# Variants of a minibinder against probable cold shock protein A

The target is probable cold shock protein A: MAQGIVKWFNGEKGFGFIAPDDGTPDVFVHYSEISGNGYKSLDENQRVEFEVGQGQKGPQATNVRAV

The starting binder has 78 residues: SIRELRRLLRELERLLRELAEALREAGIDSGGIQESAGVARELVRDIRRNGIRESDRKDMQKFIRFFRRLIAMIRRAQ

Structure prediction before any mutation:
């Protein structure tokens, strides 16, 4: 489980990038990985908790939620 | 400028082709890579059909940076 800041999120197209707190490179996030029902979006500079996908899902952010 | 935006689009298209080649050569089948590549391909199609806009700049810049790193990582592992 990692934390980071949303660098950019395109709400219309449903994708964005998260900058991890540890300084590793930005990670792609698709809206389908954002936790919750209904409105799945992130805001620029929003703090999130996430995992980096493994195997079939890597490299991208998974289980993304606001903190 | 329009010229810079078109340069970004051409670079993104090039990187998508290079990524496909790198994946094929390495024998990699990653759902996460396919999803990000698929979203980027849809962005390219949308721009080509509807015209390039200033709002596309950040999307293209982010994908370009991401795919350059991803391609380098794939080829280093090869």
């Amino acid at each position: 489980m990692a934390q980071g800041i949303v660098k950019w999120f395109n709400g219309e197209k449903g994708f964005g990038f998260i900058a991890p707190d540890d300084g590793t490179p930005d990670v792609f996030v698709h809206y389908s990985e954002i936790s919750g029902n209904g409105y799945k979006s992130l805001d620029e500079n929003q703090r999130v908790e996430f995992e980096v996908g493994q195997g079939q899902k890597g490299p991208q952010a998974t289980n993304v939620r606001a903190v | 400028s329009i010229r810079e935006l078109r340069r970004l689009l051409r670079e993104l298209e090039r990187l998508l082709r290079e990524l496909a080649e790198a994946l094929r050569e390495a024998g990699i089948d990653s759902g996460g890579i396919q999803e990000s590549a698929g979203v980027a391909r849809e962005l390219v199609r949308d721009i080509r059909r509807n015209g390039i806009r200033e709002s596309d700049r950040k999307d293209m810049q982010k994908f370009i940076r991401f795919f350059r790193r991803l391609i380098a990582m794939i080829r280093r592992a090869q």

Every structure and binding outcome here comes from computation rather than experiment.

## Isoleucine in place of Ser36

How does this helix 2 variant bind compared with the starting binder?

It is predicted to bind far more tightly. Serine rests against target Phe28, while isoleucine reaches both Phe28 and Gln60. The larger hydrophobic side chain probably covers the aromatic ring better, outweighing the contacts that binder Glu35 loses with target His30. This variant becomes the parent sequence, the best design so far, on which further mutations are made.

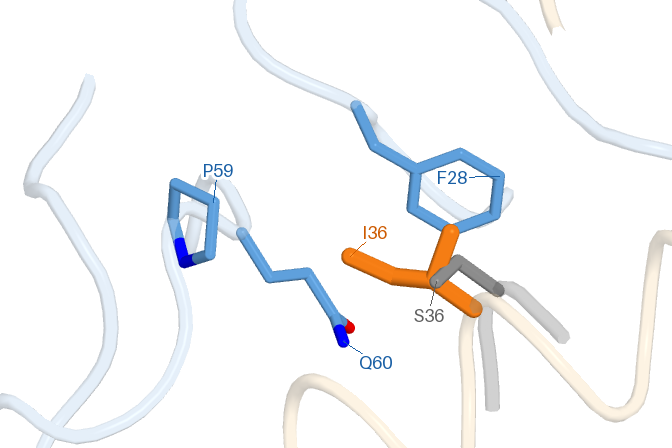
Isoleucine (orange) in place of Ser36 (gray), with target Phe28, Pro59 and Gln60 (blue). Dashes in these pictures mark polar contacts in a single prediction; the description keeps to bonds found in a majority of the models.

## Tyrosine in place of Lys58

Is this helix 3 mutation neutral for binding?

No, it is predicted to be strongly detrimental. Either side chain lies against target Trp8, but binder Lys62 and Arg65 now sit near target Lys7. Repulsion between these positive charges may contribute to the loss.

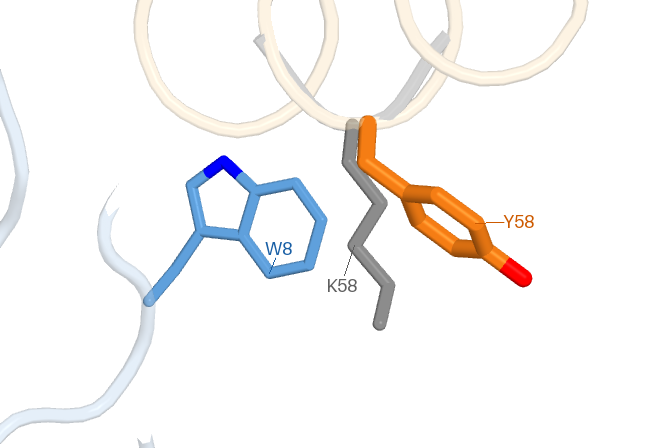
Tyrosine in place of Lys58, with target Trp8.

## Threonine in place of Glu35

With a budget only for improved binders, does this helix 2 variant qualify?

It does not; predicted binding goes down. Glutamate grazes target His30, Ser32 and Gln60, whereas threonine brushes only Gln60. Its shorter reach may cost more than is recovered by a salt bridge that forms between binder Lys62 and target Asp26.

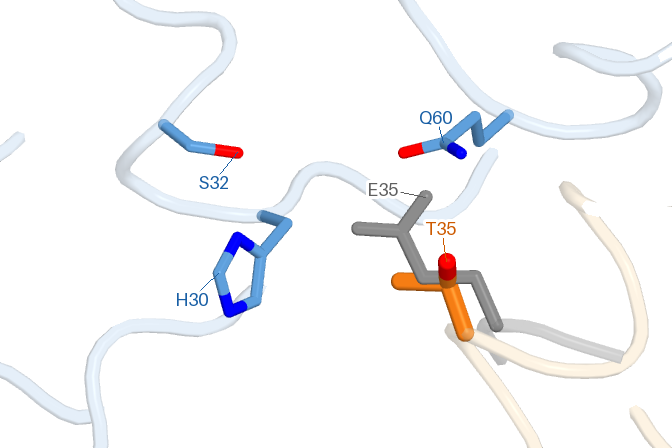
Threonine in place of Glu35, with target His30, Ser32 and Gln60.

## Glutamate in place of Asp29, methionine in place of Val39

Do these mutations tighten or loosen the modelled complex?

They loosen it greatly, leaving no reliable predicted arrangement. In the parent sequence, loop residue Asp29 has no steady contact, while Val39 in helix 2 sits against target Phe15 and Phe28. Methionine may be too long for that space, though neither mutation is tested alone.

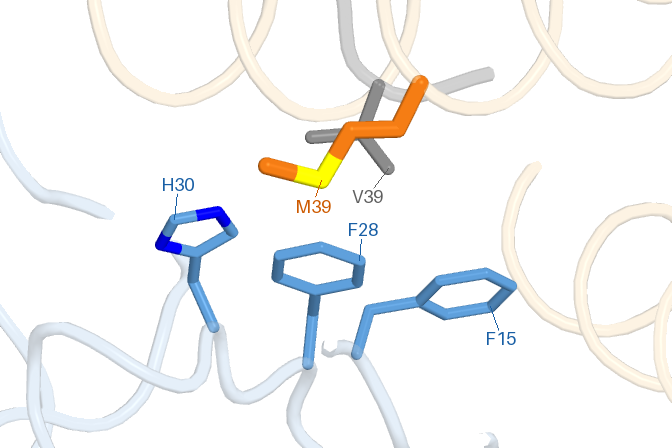
Methionine in place of Val39, with target Phe15, Phe28 and His30.

## Valine in place of Phe63, tryptophan in place of Arg69

How does this double helix 3 variant compare with the parent sequence?

It is predicted to bind far more weakly and cannot be placed confidently. Binder Phe63 ordinarily meets target Phe15, Phe17 and Phe28, while Arg69 only skims target Pro25 and Asp26. Losing the central ring is a plausible cause, although the bulky tryptophan could also interfere.

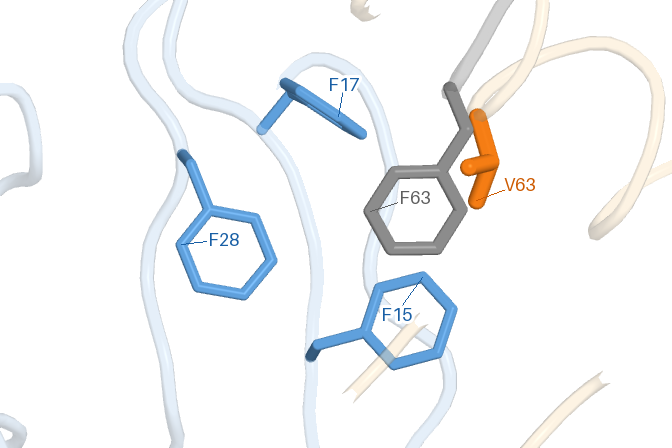
Valine in place of Phe63, with target Phe15, Phe17 and Phe28.

## Valine in place of Ile36

Is trimming one carbon from this helix 2 side chain a neutral change?

No, predicted binding falls steeply. Valine keeps the contact with target Phe28 but loses Gln60. As with serine here, binder Glu35 hydrogen-bonds to target His30 and binder Lys62 lies near target Lys7. Valine seems too small to sustain the arrangement that isoleucine supports.

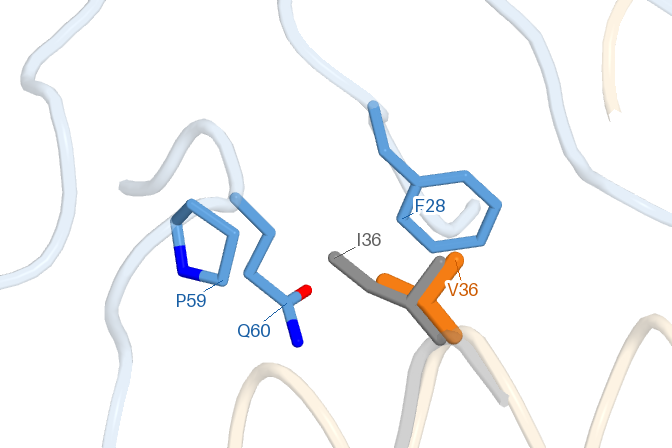
Valine in place of Ile36, with target Phe28, Pro59 and Gln60.

## Arginine in place of Val39, alanine in place of Leu70

If only gains in binding merit funding, does this pair qualify?

No; predicted binding drops sharply, and the binder's position becomes uncertain. Arginine puts a long, charged side chain where valine meets target Phe15 and Phe28, probably a poor match. Alanine shortens a helix 3 residue that lightly touches target Pro59, and its share of the loss is unknown.

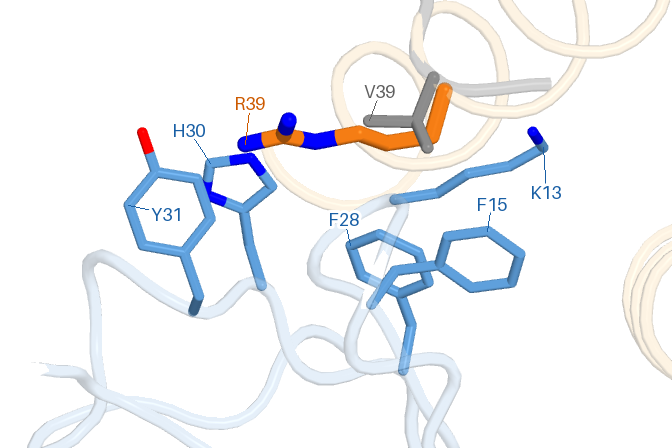
Arginine in place of Val39, overlaid on the parent sequence's pose, with target Lys13, Phe15, Phe28, His30 and Tyr31.

## Isoleucine in place of Phe66

In the model, does this helix 3 mutation tighten or loosen the complex?

It loosens the modelled complex severely, and no dependable binding geometry emerges. Binder Phe66 lies against target Phe17 and Phe28 in the parent sequence. Since isoleucine is also hydrophobic, the reach and flat face of the ring are probably what matter.

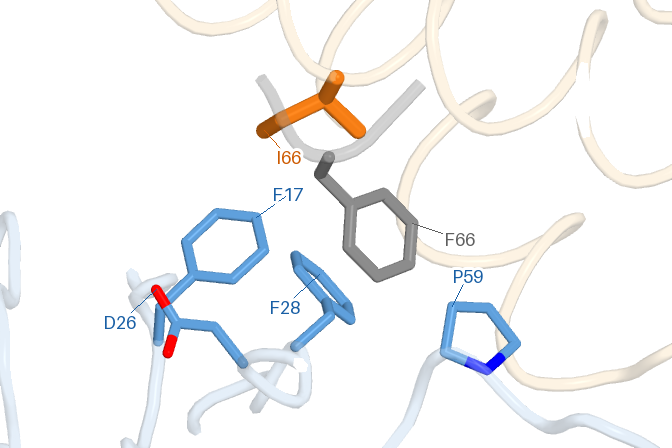
Isoleucine in place of Phe66, with target Phe17, Asp26, Phe28 and Pro59.

## Glutamate in place of Ser30, alanine in place of Lys58

How does this variant bind relative to the parent sequence?

Its predicted binding is much weaker. Serine in the binder's loop hydrogen-bonds to the backbone of target Gly58, whereas glutamate merely grazes Gly55 and Gly58. Alanine still touches target Trp8, but binder Lys62 and Arg65 approach target Lys7. Both the missing bond and the crowded charges could contribute.

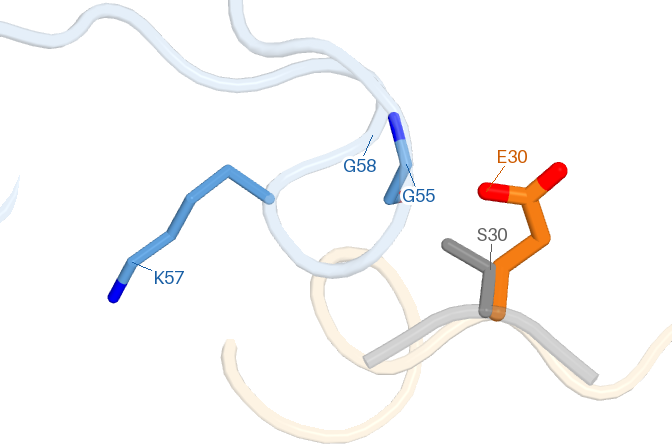
Glutamate in place of Ser30, with target Gly55, Lys57 and Gly58.

## Phenylalanine in place of Glu35

Is this helix 2 mutation neutral as far as binding goes?

No, it is predicted to be beneficial. Glutamate's glancing contacts give way to packing against target Phe28, His30 and Gln60, and binder Lys62 gains a salt bridge to target Asp26. That bridge also appears with the unfavorable threonine, so the ring's packing is the likelier explanation. This variant becomes the parent sequence, carrying Phe35 and Ile36.

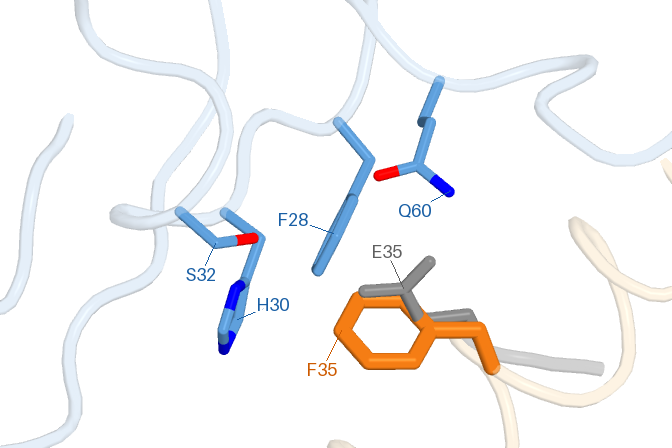
Phenylalanine in place of Glu35, with target Phe28, His30, Ser32 and Gln60.

## Glutamate in place of Asp29, arginine in place of Leu43

Does this pair belong in a budget reserved for tighter binders?

It does not; computed binding is far weaker, with no trustworthy placement. In the parent sequence, Asp29 brushes target Gln56, and Leu43 in helix 2 rests against target Lys13. Arginine might repel that lysine, but the loop mutation cannot be cleared, as both variants containing it fare badly.

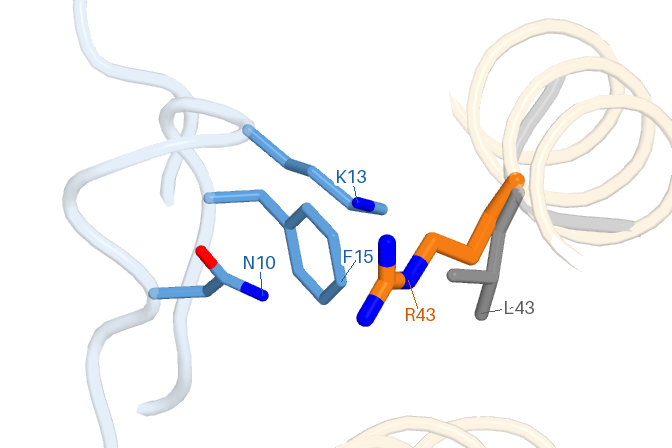
Arginine in place of Leu43, overlaid on the parent sequence's pose, with target Asn10, Lys13 and Phe15.

## Leucine in place of Ile36

Does exchanging these isomers tighten or loosen the modelled complex?

It loosens it considerably in the prediction. Isoleucine in the current parent sequence contacts target Phe28 and Pro59, while leucine keeps only Phe28. The two have the same size but branch at different carbons, which suggests that this site selects for shape.

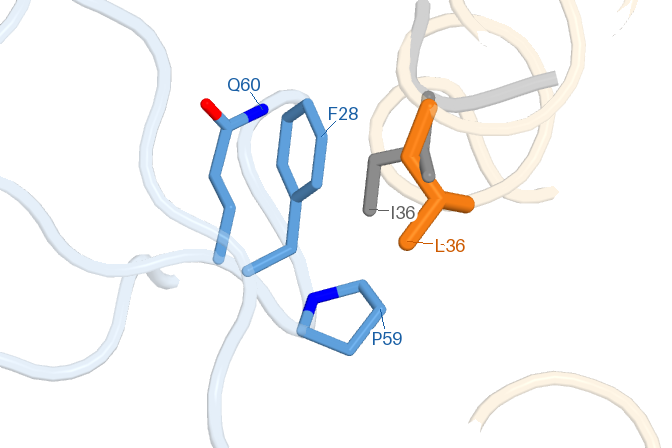
Leucine in place of Ile36, with target Phe28, Pro59 and Gln60.

## Tyrosine in place of Asp59

How well does this helix 3 variant bind next to the parent sequence?

It is expected to bind far more weakly. Aspartate hydrogen-bonds to target Trp8 and Asn10 and nestles against both, as well as Phe15. Tyrosine loses the Trp8 bond and the Phe15 contact. Binder Phe66 also parts from target Phe28, and binder Lys62 nears target Lys7, so the bulky ring may disturb how the helix sits.

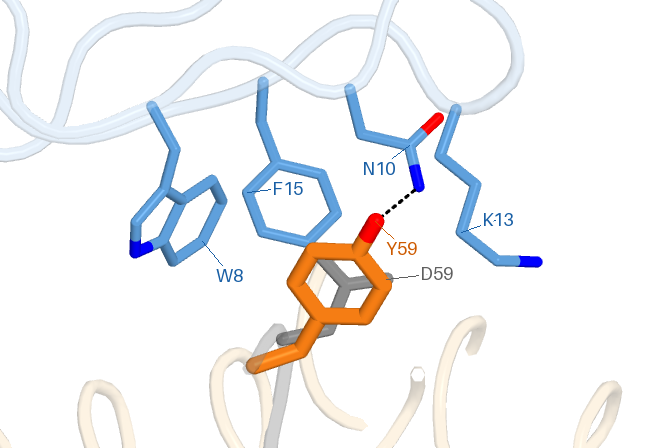
Tyrosine in place of Asp59, with target Trp8, Asn10, Lys13 and Phe15.

## Tyrosine in place of Phe63

Is adding a hydroxyl to this helix 3 ring neutral?

No, it is predicted to be highly detrimental, and the complex no longer has a convincing structure. Phenylalanine sits among target Phe15, Phe17 and Phe28. A hydroxyl there would probably be crowded or buried without a hydrogen-bond partner.

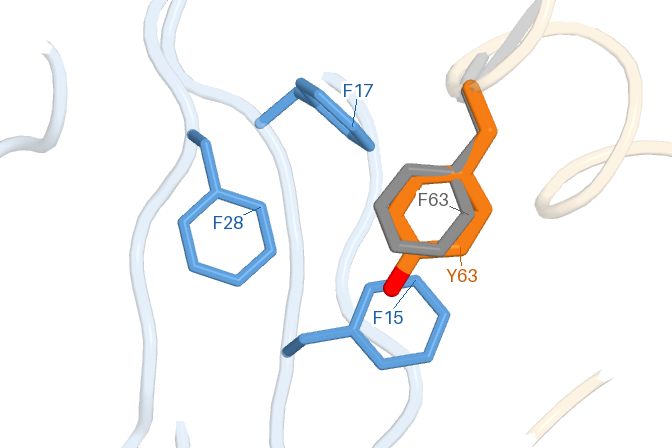
Tyrosine in place of Phe63, overlaid on the parent sequence's pose, with target Phe15, Phe17 and Phe28.

## Tyrosine in place of Gly31, threonine in place of Phe35

If spending is limited to better binders, does this helix 2 pair qualify?

No; predicted binding declines steeply. Tyrosine retains glycine's backbone hydrogen bond to target Gln56 and adds packing there. Threonine gives up the ring's contacts with target Phe28 and His30 and scarcely reaches Gln60. Threonine's earlier result makes it a likely contributor, though tyrosine's own effect is unresolved.

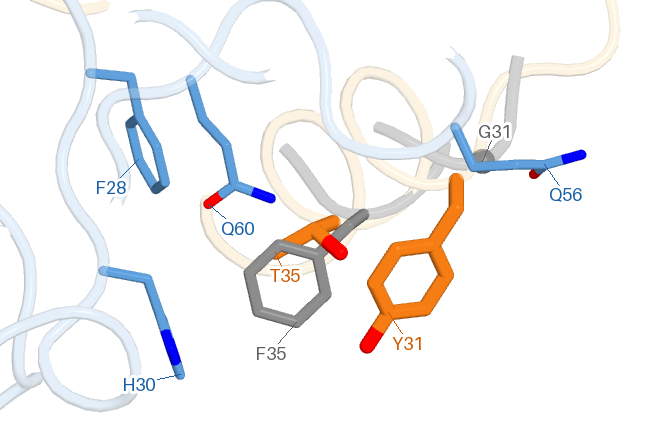
Threonine in place of Phe35 and tyrosine in place of Gly31, with target Phe28, His30, Gln56 and Gln60.

## Threonine in place of Ile33

Does this helix 2 mutation make the computed complex tighter or looser?

Neither; modelled binding is about the same. Isoleucine only skims target Gly58 and Pro59, and with threonine a hydrogen bond joins this residue's backbone to that of Gly58. Small losses and gains may cancel. The parent sequence keeps Ile33.

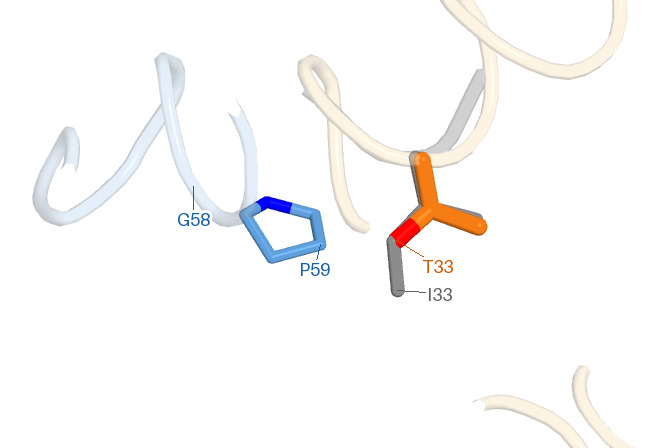
Threonine in place of Ile33, with target Gly58 and Pro59.

## Tryptophan in place of Phe35

How does binding with this larger ring compare with the parent sequence?

It is predicted to be much weaker. Both rings contact target Phe28, His30 and Gln60, but binder Lys62 loses its salt bridge to target Asp26. Tryptophan may fit awkwardly, although the contacts do not clearly explain so large a drop.

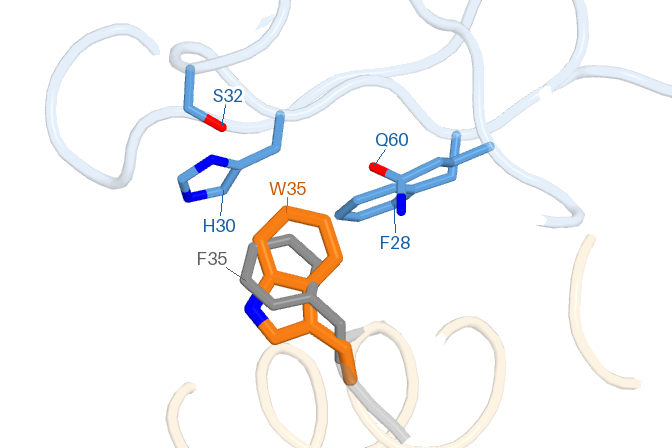
Tryptophan in place of Phe35, with target Phe28, His30, Ser32 and Gln60.

## Histidine in place of Lys62, asparagine in place of Arg69

Are these two helix 3 mutations together neutral for binding?

No, they are predicted to help. Histidine keeps lysine's packing against target Trp8 and Phe17 and adds Lys7, while giving up the Asp26 salt bridge. Asparagine touches target Pro25, as arginine does. Elsewhere, binder Asp59 loses its packing against target Trp8 but keeps the hydrogen bond, and binder Arg65 approaches target Lys7, so that pairing of charges need not prevent a gain. Added packing or reduced positive charge may explain the benefit, but neither mutation can be credited alone. Both are carried forward.

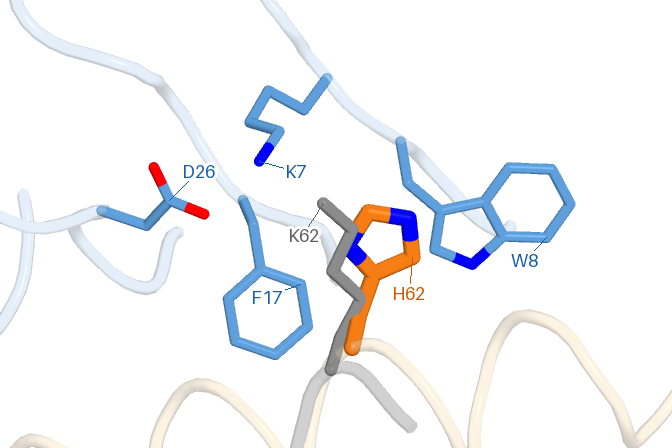
Histidine in place of Lys62, with target Lys7, Trp8, Phe17 and Asp26.

## What the predictions favor

The best design overall carries Phe35, Ile36, His62 and Asn69. Its interface is confidently modelled, and it is predicted to bind far more tightly than the starting binder.

Its sequence is: SIRELRRLLRELERLLRELAEALREAGIDSGGIQFIAGVARELVRDIRRNGIRESDRKDMQHFIRFFRNLIAMIRRAQ

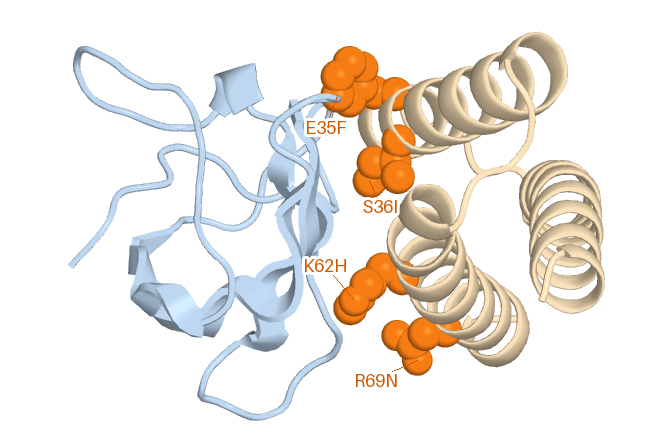
The whole final complex, with the target pale blue, the binder pale orange and the side chains that differ from the start as orange spheres.

The predictions favor closely fitted hydrophobic side chains over the target's Phe15, Phe17 and Phe28. On binder helix 3, that means phenylalanine at positions 63 and 66. On helix 2, it means phenylalanine at 35, isoleucine at 36 and probably a compact residue such as valine at 39.

Around this core, binder Asp59 hydrogen-bonds to target Trp8 and Asn10, and binder Lys58 lies against the same tryptophan. Binder Leu43 and Asp46 meet target Lys13 through packing and a salt bridge, respectively, while the backbone of binder Gly32 bonds to that of target Gln56. The binder's His62 and Asn69 are favored as a pair, and its position 33 accepts either isoleucine or threonine.

The predictions disfavor even conservative changes in the binder's core contacts: valine or leucine at 36, tryptophan at 35, tyrosine at 63 and isoleucine at 66. They also disfavor threonine at 35 and tyrosine at 58 or 59. Long side chains at 39 and arginine at 43 look risky too, although that evidence comes only from paired mutations.